Substitutions in a minibinder against a 2-hydroxyacid dehydrogenase domain

The starting design is a 76-residue minibinder with one strand and two helices, modelled against a D-isomer specific 2-hydroxyacid dehydrogenase catalytic domain-containing protein from Bilateria. All structures and changes in binding described here are computed, not measured.

Target: MNGPMHPRPLVALLDGRDCTVEMPILKDLATVAFCDAQSTQEIHEKVLNEAVGAMMYHTITLTREDLEKFKALRIIIRIGSGYDNIDIKAAGELGNAPIFTEL

Starting design: QIFLIIFNIPKGRNERKVMRRMLRLAARAIRKMRRIDREAEEEEDGDSDEARARRRRRMARVIRELAEERRRVLAQ

In silico complex, binder last:
Amino acid sequence: MNGPMHPRPLVALLDGRDCTVEMPILKDLATVAFCDAQSTQEIHEKVLNEAVGAMMYHTITLTREDLEKFKALRIIIRIGSGYDNIDIKAAGELGNAPIFTEL
Amino acid sequence: QIFLIIFNIPKGRNERKVMRRMLRLAARAIRKMRRIDREAEEEEDGDSDEARARRRRRMARVIRELAEERRRVLAQ
């Protein structure tokens, strides 16, 4: 059992269609929480409090209210095209800095 | 605190290889961000305006480098 200083970050896979590609890749890099959620109401409080990264597709929407529930989040990985389902202005303001991805 | 990095992984490319490289880049960035946080917590005056500004600059550099690496992966 890992102790309190375990080195791998917690990454939440928020909405899942198929994680066959993602799980083998992430297994060595992070501790992964599979949420299989369509709203943040379906996500366990421990994940909301501890996840430092979130991986997501297009089927969940993150509004300002949703983003406020994540207490440790640093990075959102949006798989697919676009990011209309993320309130990026809110994400930047909550991070106490403008978020800039020239990606 | 949230630093939004958006990885658009286009369908129709060799998605498995691109996905692996992109996730490795993201994981490295997360580890760097956690190191920056840890070092900031070890500072005696870590809540000063100067310390917070330094922490933000280090984080912005991590994000900028990640963006550059992502562009290289997607240009291949």

The binder's strand runs along the target strand that carries I75 to I79, with backbone hydrogen bonds from binder F3 to target R74 and from binder I9, in the following loop, to target G80. The first helix lays M19, L23, A26, A27 and I30 across a hydrophobic surface that includes target V21, I25, L29, I75 and I77, and its D37 forms a salt bridge with target R74. The second helix makes little contact.

1. The first-helix substitution I30L registers as probably neutral for predicted affinity. Isoleucine rests on target P9 and I75, while leucine keeps I75 and exchanges P9 for V52. The two isomers appear to serve this hydrophobic patch about equally, and the starting design is retained.

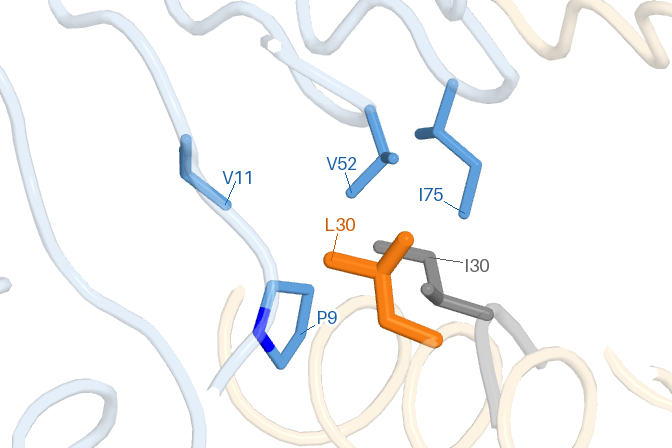
I30L beside target P9, V11, V52 and I75, with the old side chain in gray, the new one in orange and target residues in blue. These views use one predicted model apiece and draw its polar contacts as dashes; the text counts only contacts that most of the models share.

2. The next mutant carries I63M, which is predicted to leave binding about the same. I63, in the second helix, only grazes target F100, and methionine has no consistent target contact, so little seems to be at stake here. Some hydrogen bonds along the binder's strand rearrange without net benefit, and the substitution is dropped.

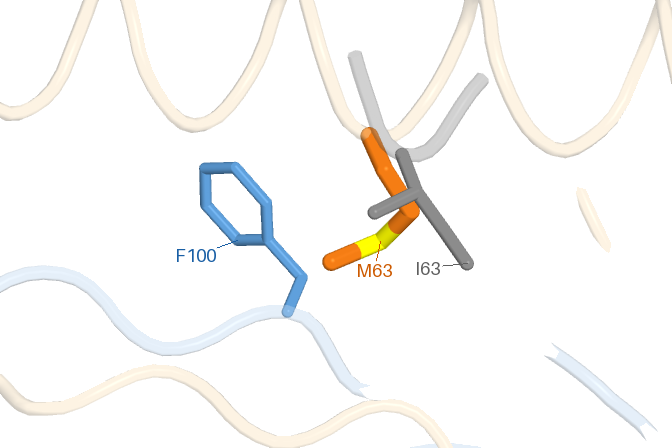
I63M shown with target F100.

3. The complex with the M59Q mutant is predicted to be less tight than that of the best design so far. M59, also in the second helix, makes only glancing contact with target R74, and with glutamine the binder cannot be placed reliably. So small a contact does not explain the loss, though methionine may help hold the binder's own fold together. M59 stays.

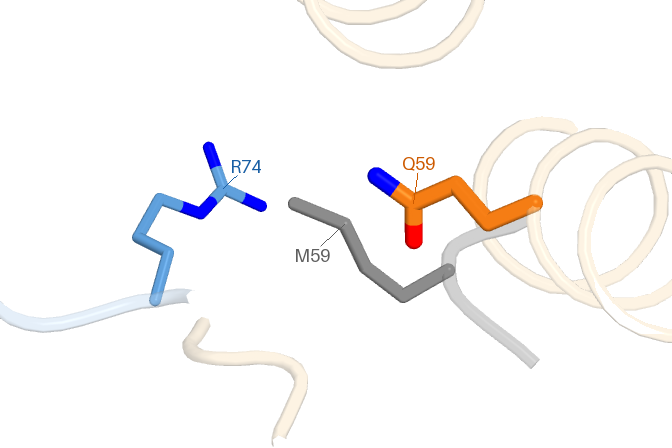
M59Q shown with target R74.

4. The I5F mutant is expected to bind the target about as well. In the binder's strand, I5 lies against target I75 and T101. Phenylalanine keeps I75, loses T101 and shows a backbone hydrogen bond to target I76. The ring is accommodated without evident advantage and is not adopted.

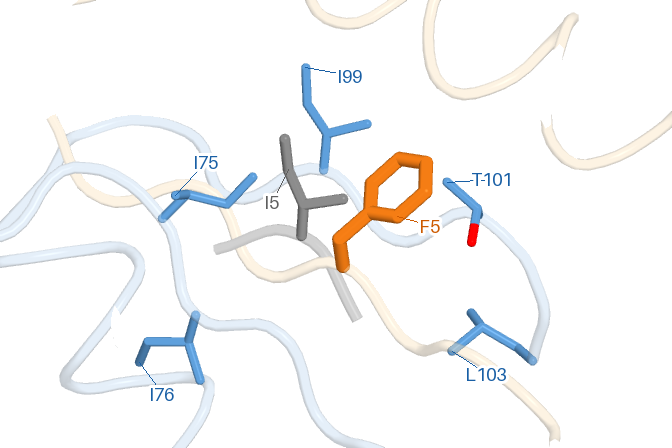
I5F among target I75, I76, I99, T101 and L103.

5. N8P, in the loop after the strand, signals a possible gain in predicted affinity. Asparagine hydrogen-bonds to the backbone of target G82, whereas proline merely brushes G80, and binder I9 loses its backbone bond to G80. Further back, binder Q1 and I5 gain backbone bonds to target G95 and R78, and binder L4 reaches target Y83. Local contacts do not account for the gain, but proline may stiffen the loop in a way that seats the strand better. N8P is carried forward.

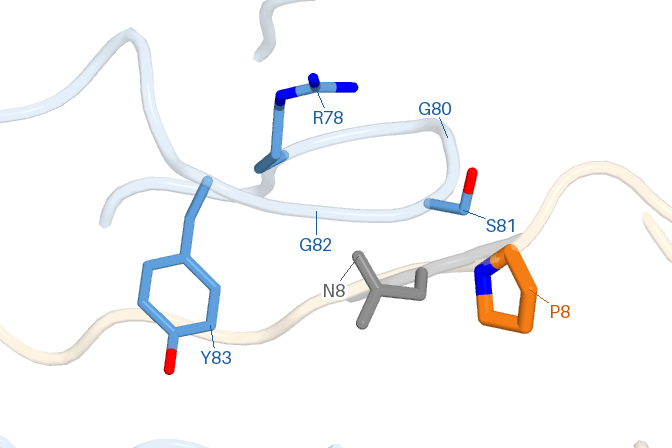
N8P beside target R78, G80, S81, G82 and Y83.

6. Next is I6Q, which improves binding in the prediction. Isoleucine at this strand position leans on target R78 and Y83, while glutamine hydrogen-bonds to the backbone of target G80. An amide plausibly suits this spot because the glycine-rich target loop leaves backbone groups accessible. Binder L4 also gains contact with target I86, and binder I30 with target G53. I6Q joins N8P in the best design so far.

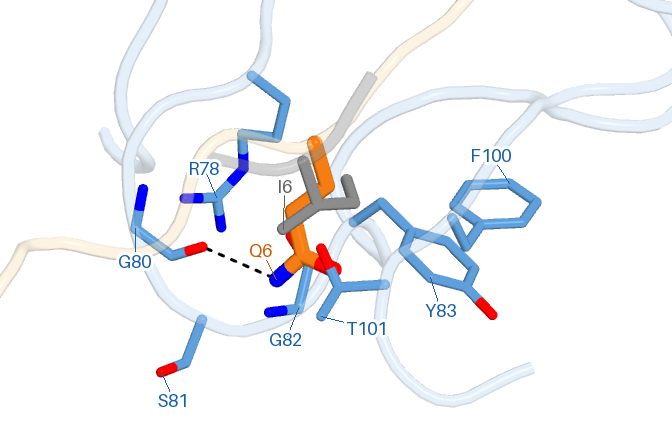
I6Q with target R78, the G80 to Y83 loop, F100 and T101.

7. With I30N, the modelled complex is far weaker than that of the best design so far. I30 now sits among target P9, V11, V52, G53 and I75, and the asparagine mutant has no dependable placement. Since leucine was tolerated earlier, the likely problem is a smaller, polar side chain in a nonpolar pocket with few hydrogen-bond partners. I30 is kept.

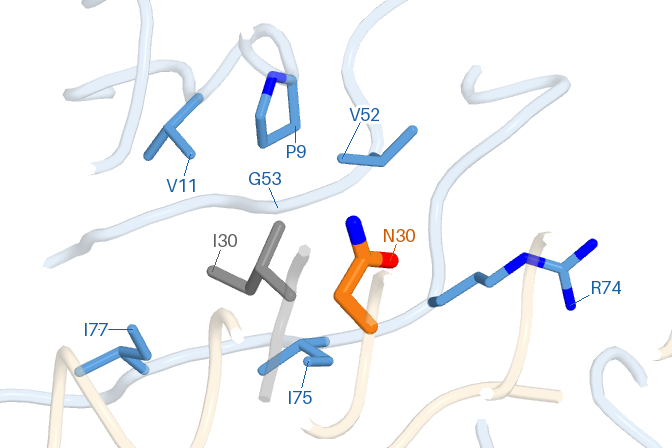
I30N amid target P9, V11, V52, G53, I75 and I77.

8. The Q6L and A26L double mutant is predicted to bind worse. L6 gives up the hydrogen bond to target G80 and lies against target R78, Y83 and L103. In the first helix, A26 touches target I77, and leucine extends this to M55 and I75, while binder I30 loses target V11 and G53. The missing hydrogen bond could be responsible, as could a bulkier residue 26 displacing the helix, and the pair cannot be separated. Neither is kept.

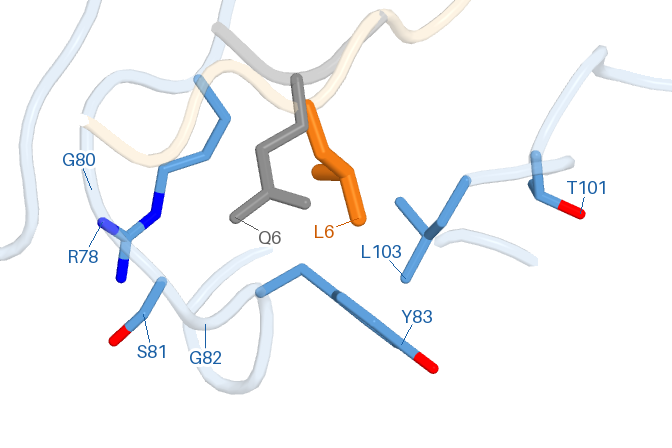
Q6L with target R78, G80, Y83, T101 and L103.

9. F7Y points to a large loss of predicted affinity. F7, in the strand, rests on target I77 while its backbone bonds to target R78 and G80. With tyrosine, no convincing bound arrangement emerges. The only addition is a hydroxyl, which suggests that this hydrophobic site lacks either the room or a polar partner for it. The substitution is discarded.

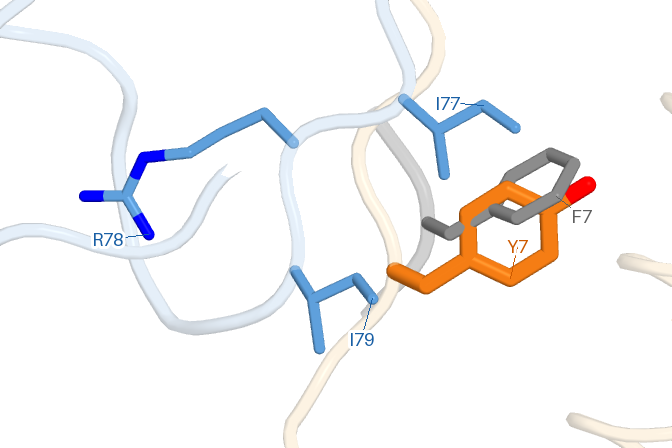
F7Y beside target I77, R78 and I79.

10. Two second-helix substitutions, M59W and L66M, together worsen computed binding. Tryptophan lies against target R74 as methionine did, and residue 66 only skims target I75 in either form. Elsewhere, binder I5 loses target I77, and binder I30 loses target V11 and G53. Altered packing within the binder may be shifting these residues, but neither substitution can be singled out, and both are dropped.

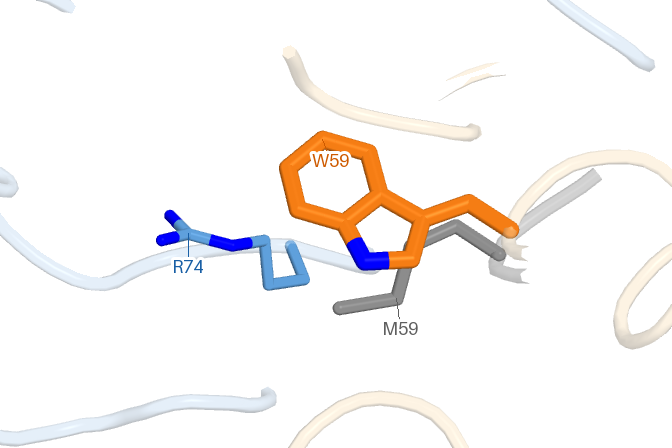
M59W shown with target R74.

11. The complex with the A26S mutant is predicted to be much less tight. Alanine presents its methyl group to target I77, and the serine mutant yields no trustworthy position on the target. Serine would put a hydroxyl into hydrophobic surroundings and is also less favorable in a helix, either of which could explain so large an effect. A26 stays.

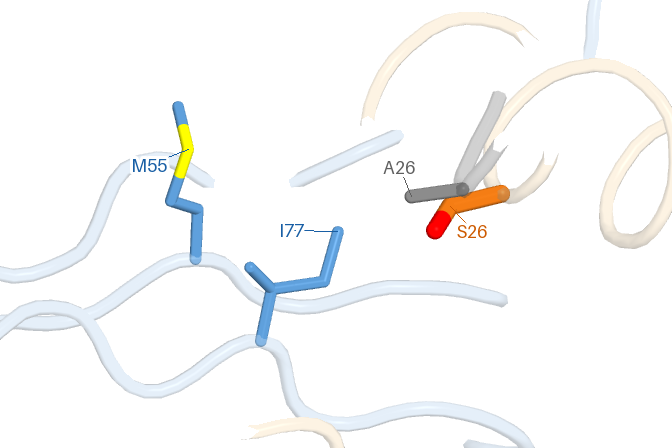
A26S beside target M55 and I77.

12. The M19Y mutant is predicted to bind better. M19, early in the first helix, is by now only in light contact with target V21 and I79. Tyrosine settles against both, and it also contacts and hydrogen-bonds to target E22. This site offers a nonpolar surface for the ring and a polar partner for the hydroxyl, which probably explains why tyrosine fares differently here than at position 7. Binder A26 loses its contact with target I77, but M19Y is carried forward.

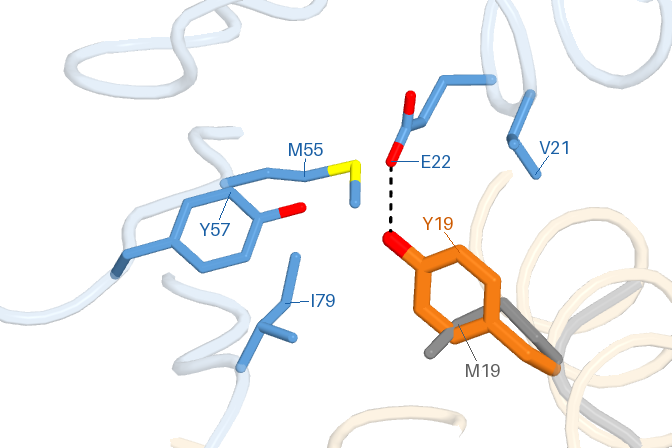
M19Y with target V21, E22, M55, Y57 and I79.

13. L4H, in the strand, registers as probably making no difference to predicted affinity. Leucine contacts target I76, whereas histidine lies against target I88, I99 and F100 and hydrogen-bonds to the F100 backbone. Binder R34 also gains a bond to the backbone of target H6. The new interactions may only offset the cost of a polar ring among hydrophobic residues, and L4 is retained.

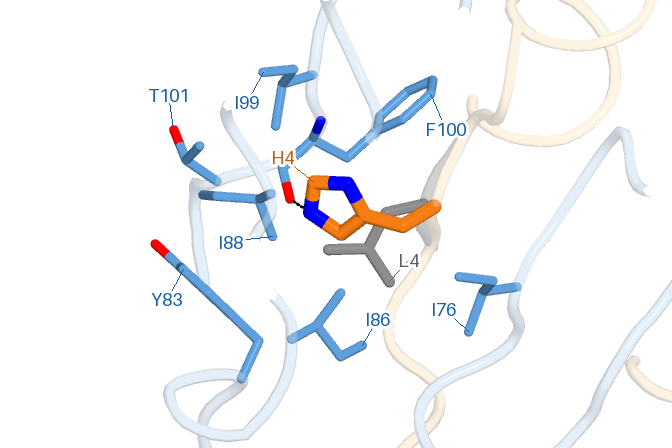
L4H among target I76, Y83, I86, I88, I99 and F100.

14. The next mutant combines F7L and A67Q, which together improve predicted binding. L7 preserves the contact with target I77 and the backbone bonds to target R78 and G80, so an aromatic ring appears unnecessary here. In the second helix, A67 has no regular target contact, while glutamine reaches target F100. Binder A26 regains target I77, and binder L23 and R28 meet target L26 and L29, although binder I5, I9 and L23 also give up contacts. The gain cannot be assigned to either substitution, and both enter the best design so far.

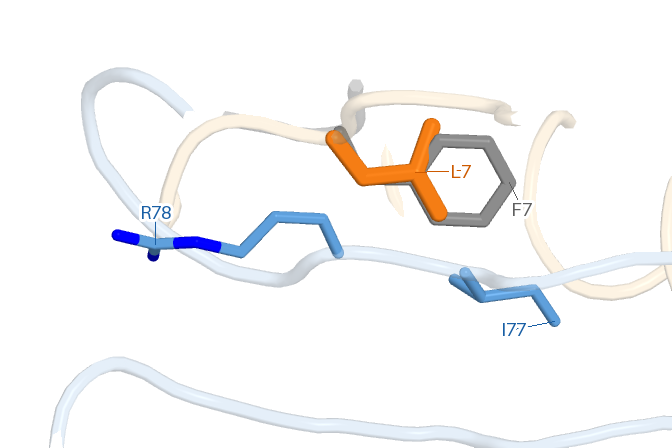
F7L beside target I77 and R78.

15. The modelled complex with the R70Q mutant is about as tight as that of the best design so far. R70, in the second helix, now has no stable contact with the target. Glutamine hydrogen-bonds to target T101, and binder Q6 gains a backbone bond to target I99, but binder Q67 loses target F100. These changes may cancel, and R70 stays.

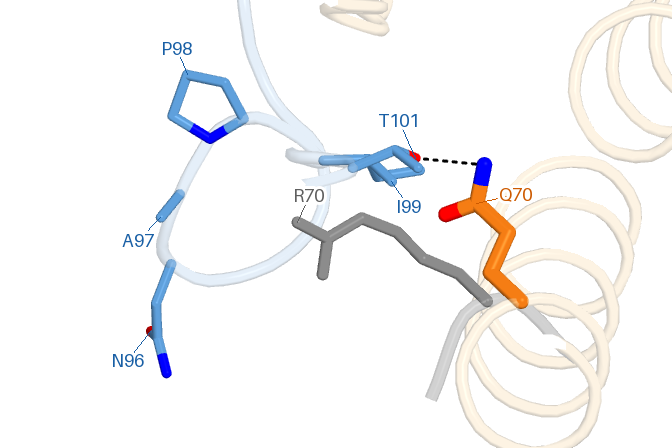
R70Q beside target N96, A97, P98, I99 and T101.

16. The I2L and L4H double mutant is expected to bind worse. At the start of the strand, L2 keeps the isoleucine's contacts with target L73 and I76 and adds R74 and A91. H4 trades the leucine's contacts with target I76, Y83 and I99 for I88, without the hydrogen bond seen earlier. L4H alone was neutral, but that was before F7L and A67Q, so the loss cannot be pinned on I2L. Both are discarded.

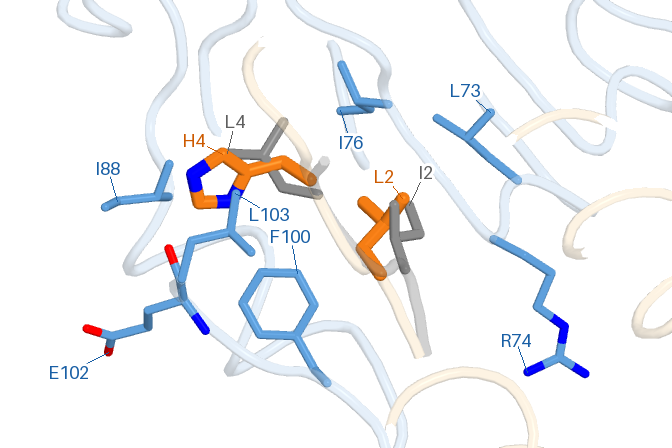
I2L and L4H with target L73, R74, I76, I88 and F100.

17. I5F, now made in the best design so far, signals little change in predicted affinity. Phenylalanine keeps the backbone bonds to target I76 and R78 but loses the isoleucine's contact with target I75. Together with the fourth mutant, this suggests that backbone pairing matters more here than the choice between these hydrophobic side chains. I5 is retained.

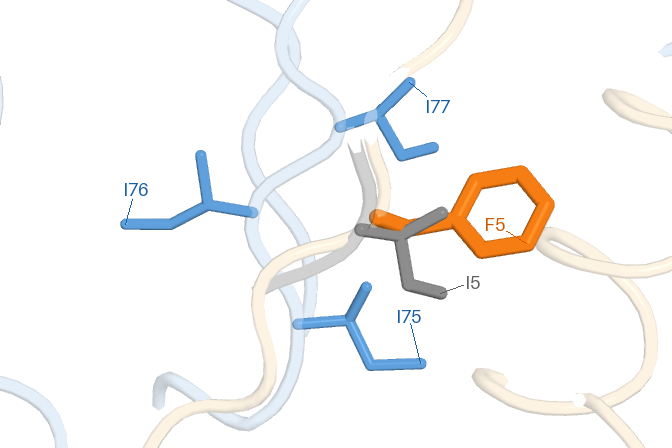
I5F beside target I75, I76 and I77.

The best design overall is the fourteenth mutant, which carries I6Q, F7L, N8P, M19Y and A67Q. It is predicted to bind far better than the starting design, and its interface is modelled with confidence.

Final design: QIFLIQLPIPKGRNERKVYRRMLRLAARAIRKMRRIDREAEEEEDGDSDEARARRRRRMARVIRELQEERRRVLAQ

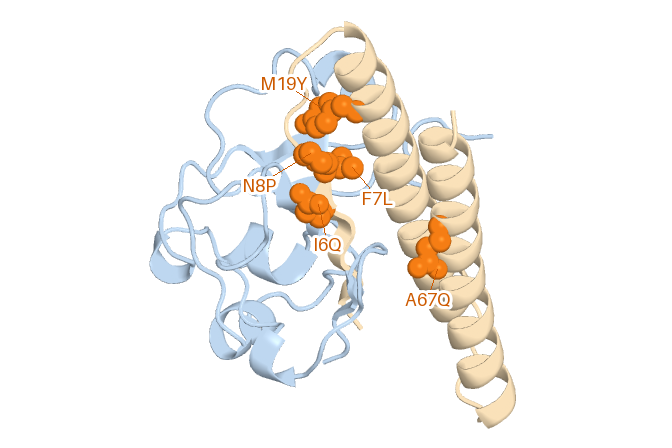
The final complex, with the target in pale blue, the binder in pale orange and side chains that differ from the start as orange spheres.

The predictions favor a binder that pairs a strand with the target's edge, using the backbones of binder residues 3, 5 and 7 to bond to target R74, I76, R78 and G80. The favored side chains along this strand are mostly hydrophobic, with isoleucine at 2 and 5, leucine at 4, and leucine, or earlier phenylalanine, at 7 against target I77. Position 6 prefers glutamine, which can bond to the target G80 backbone, and position 8 prefers proline to asparagine.

On the first helix, the predictions favor tyrosine at 19 beside target V21 and E22, alanine at 26 against target I77, and isoleucine or leucine at 30 in the pocket around target V52 and I75. Binder L23, R34 and D37 also contact the target, though none was varied. In the second helix, methionine is favored at 59, and Q67 is supported only together with L7.

The clearest things to avoid are polar groups at the hydrophobic center, since tyrosine at 7, serine at 26 and asparagine at 30 each cause a large predicted loss. Glutamine at 59 is also disfavored. Added contacts alone do not assure a predicted gain, and the polar side chains that help on their own, Q6 and Y19, each find a hydrogen-bond partner on the target.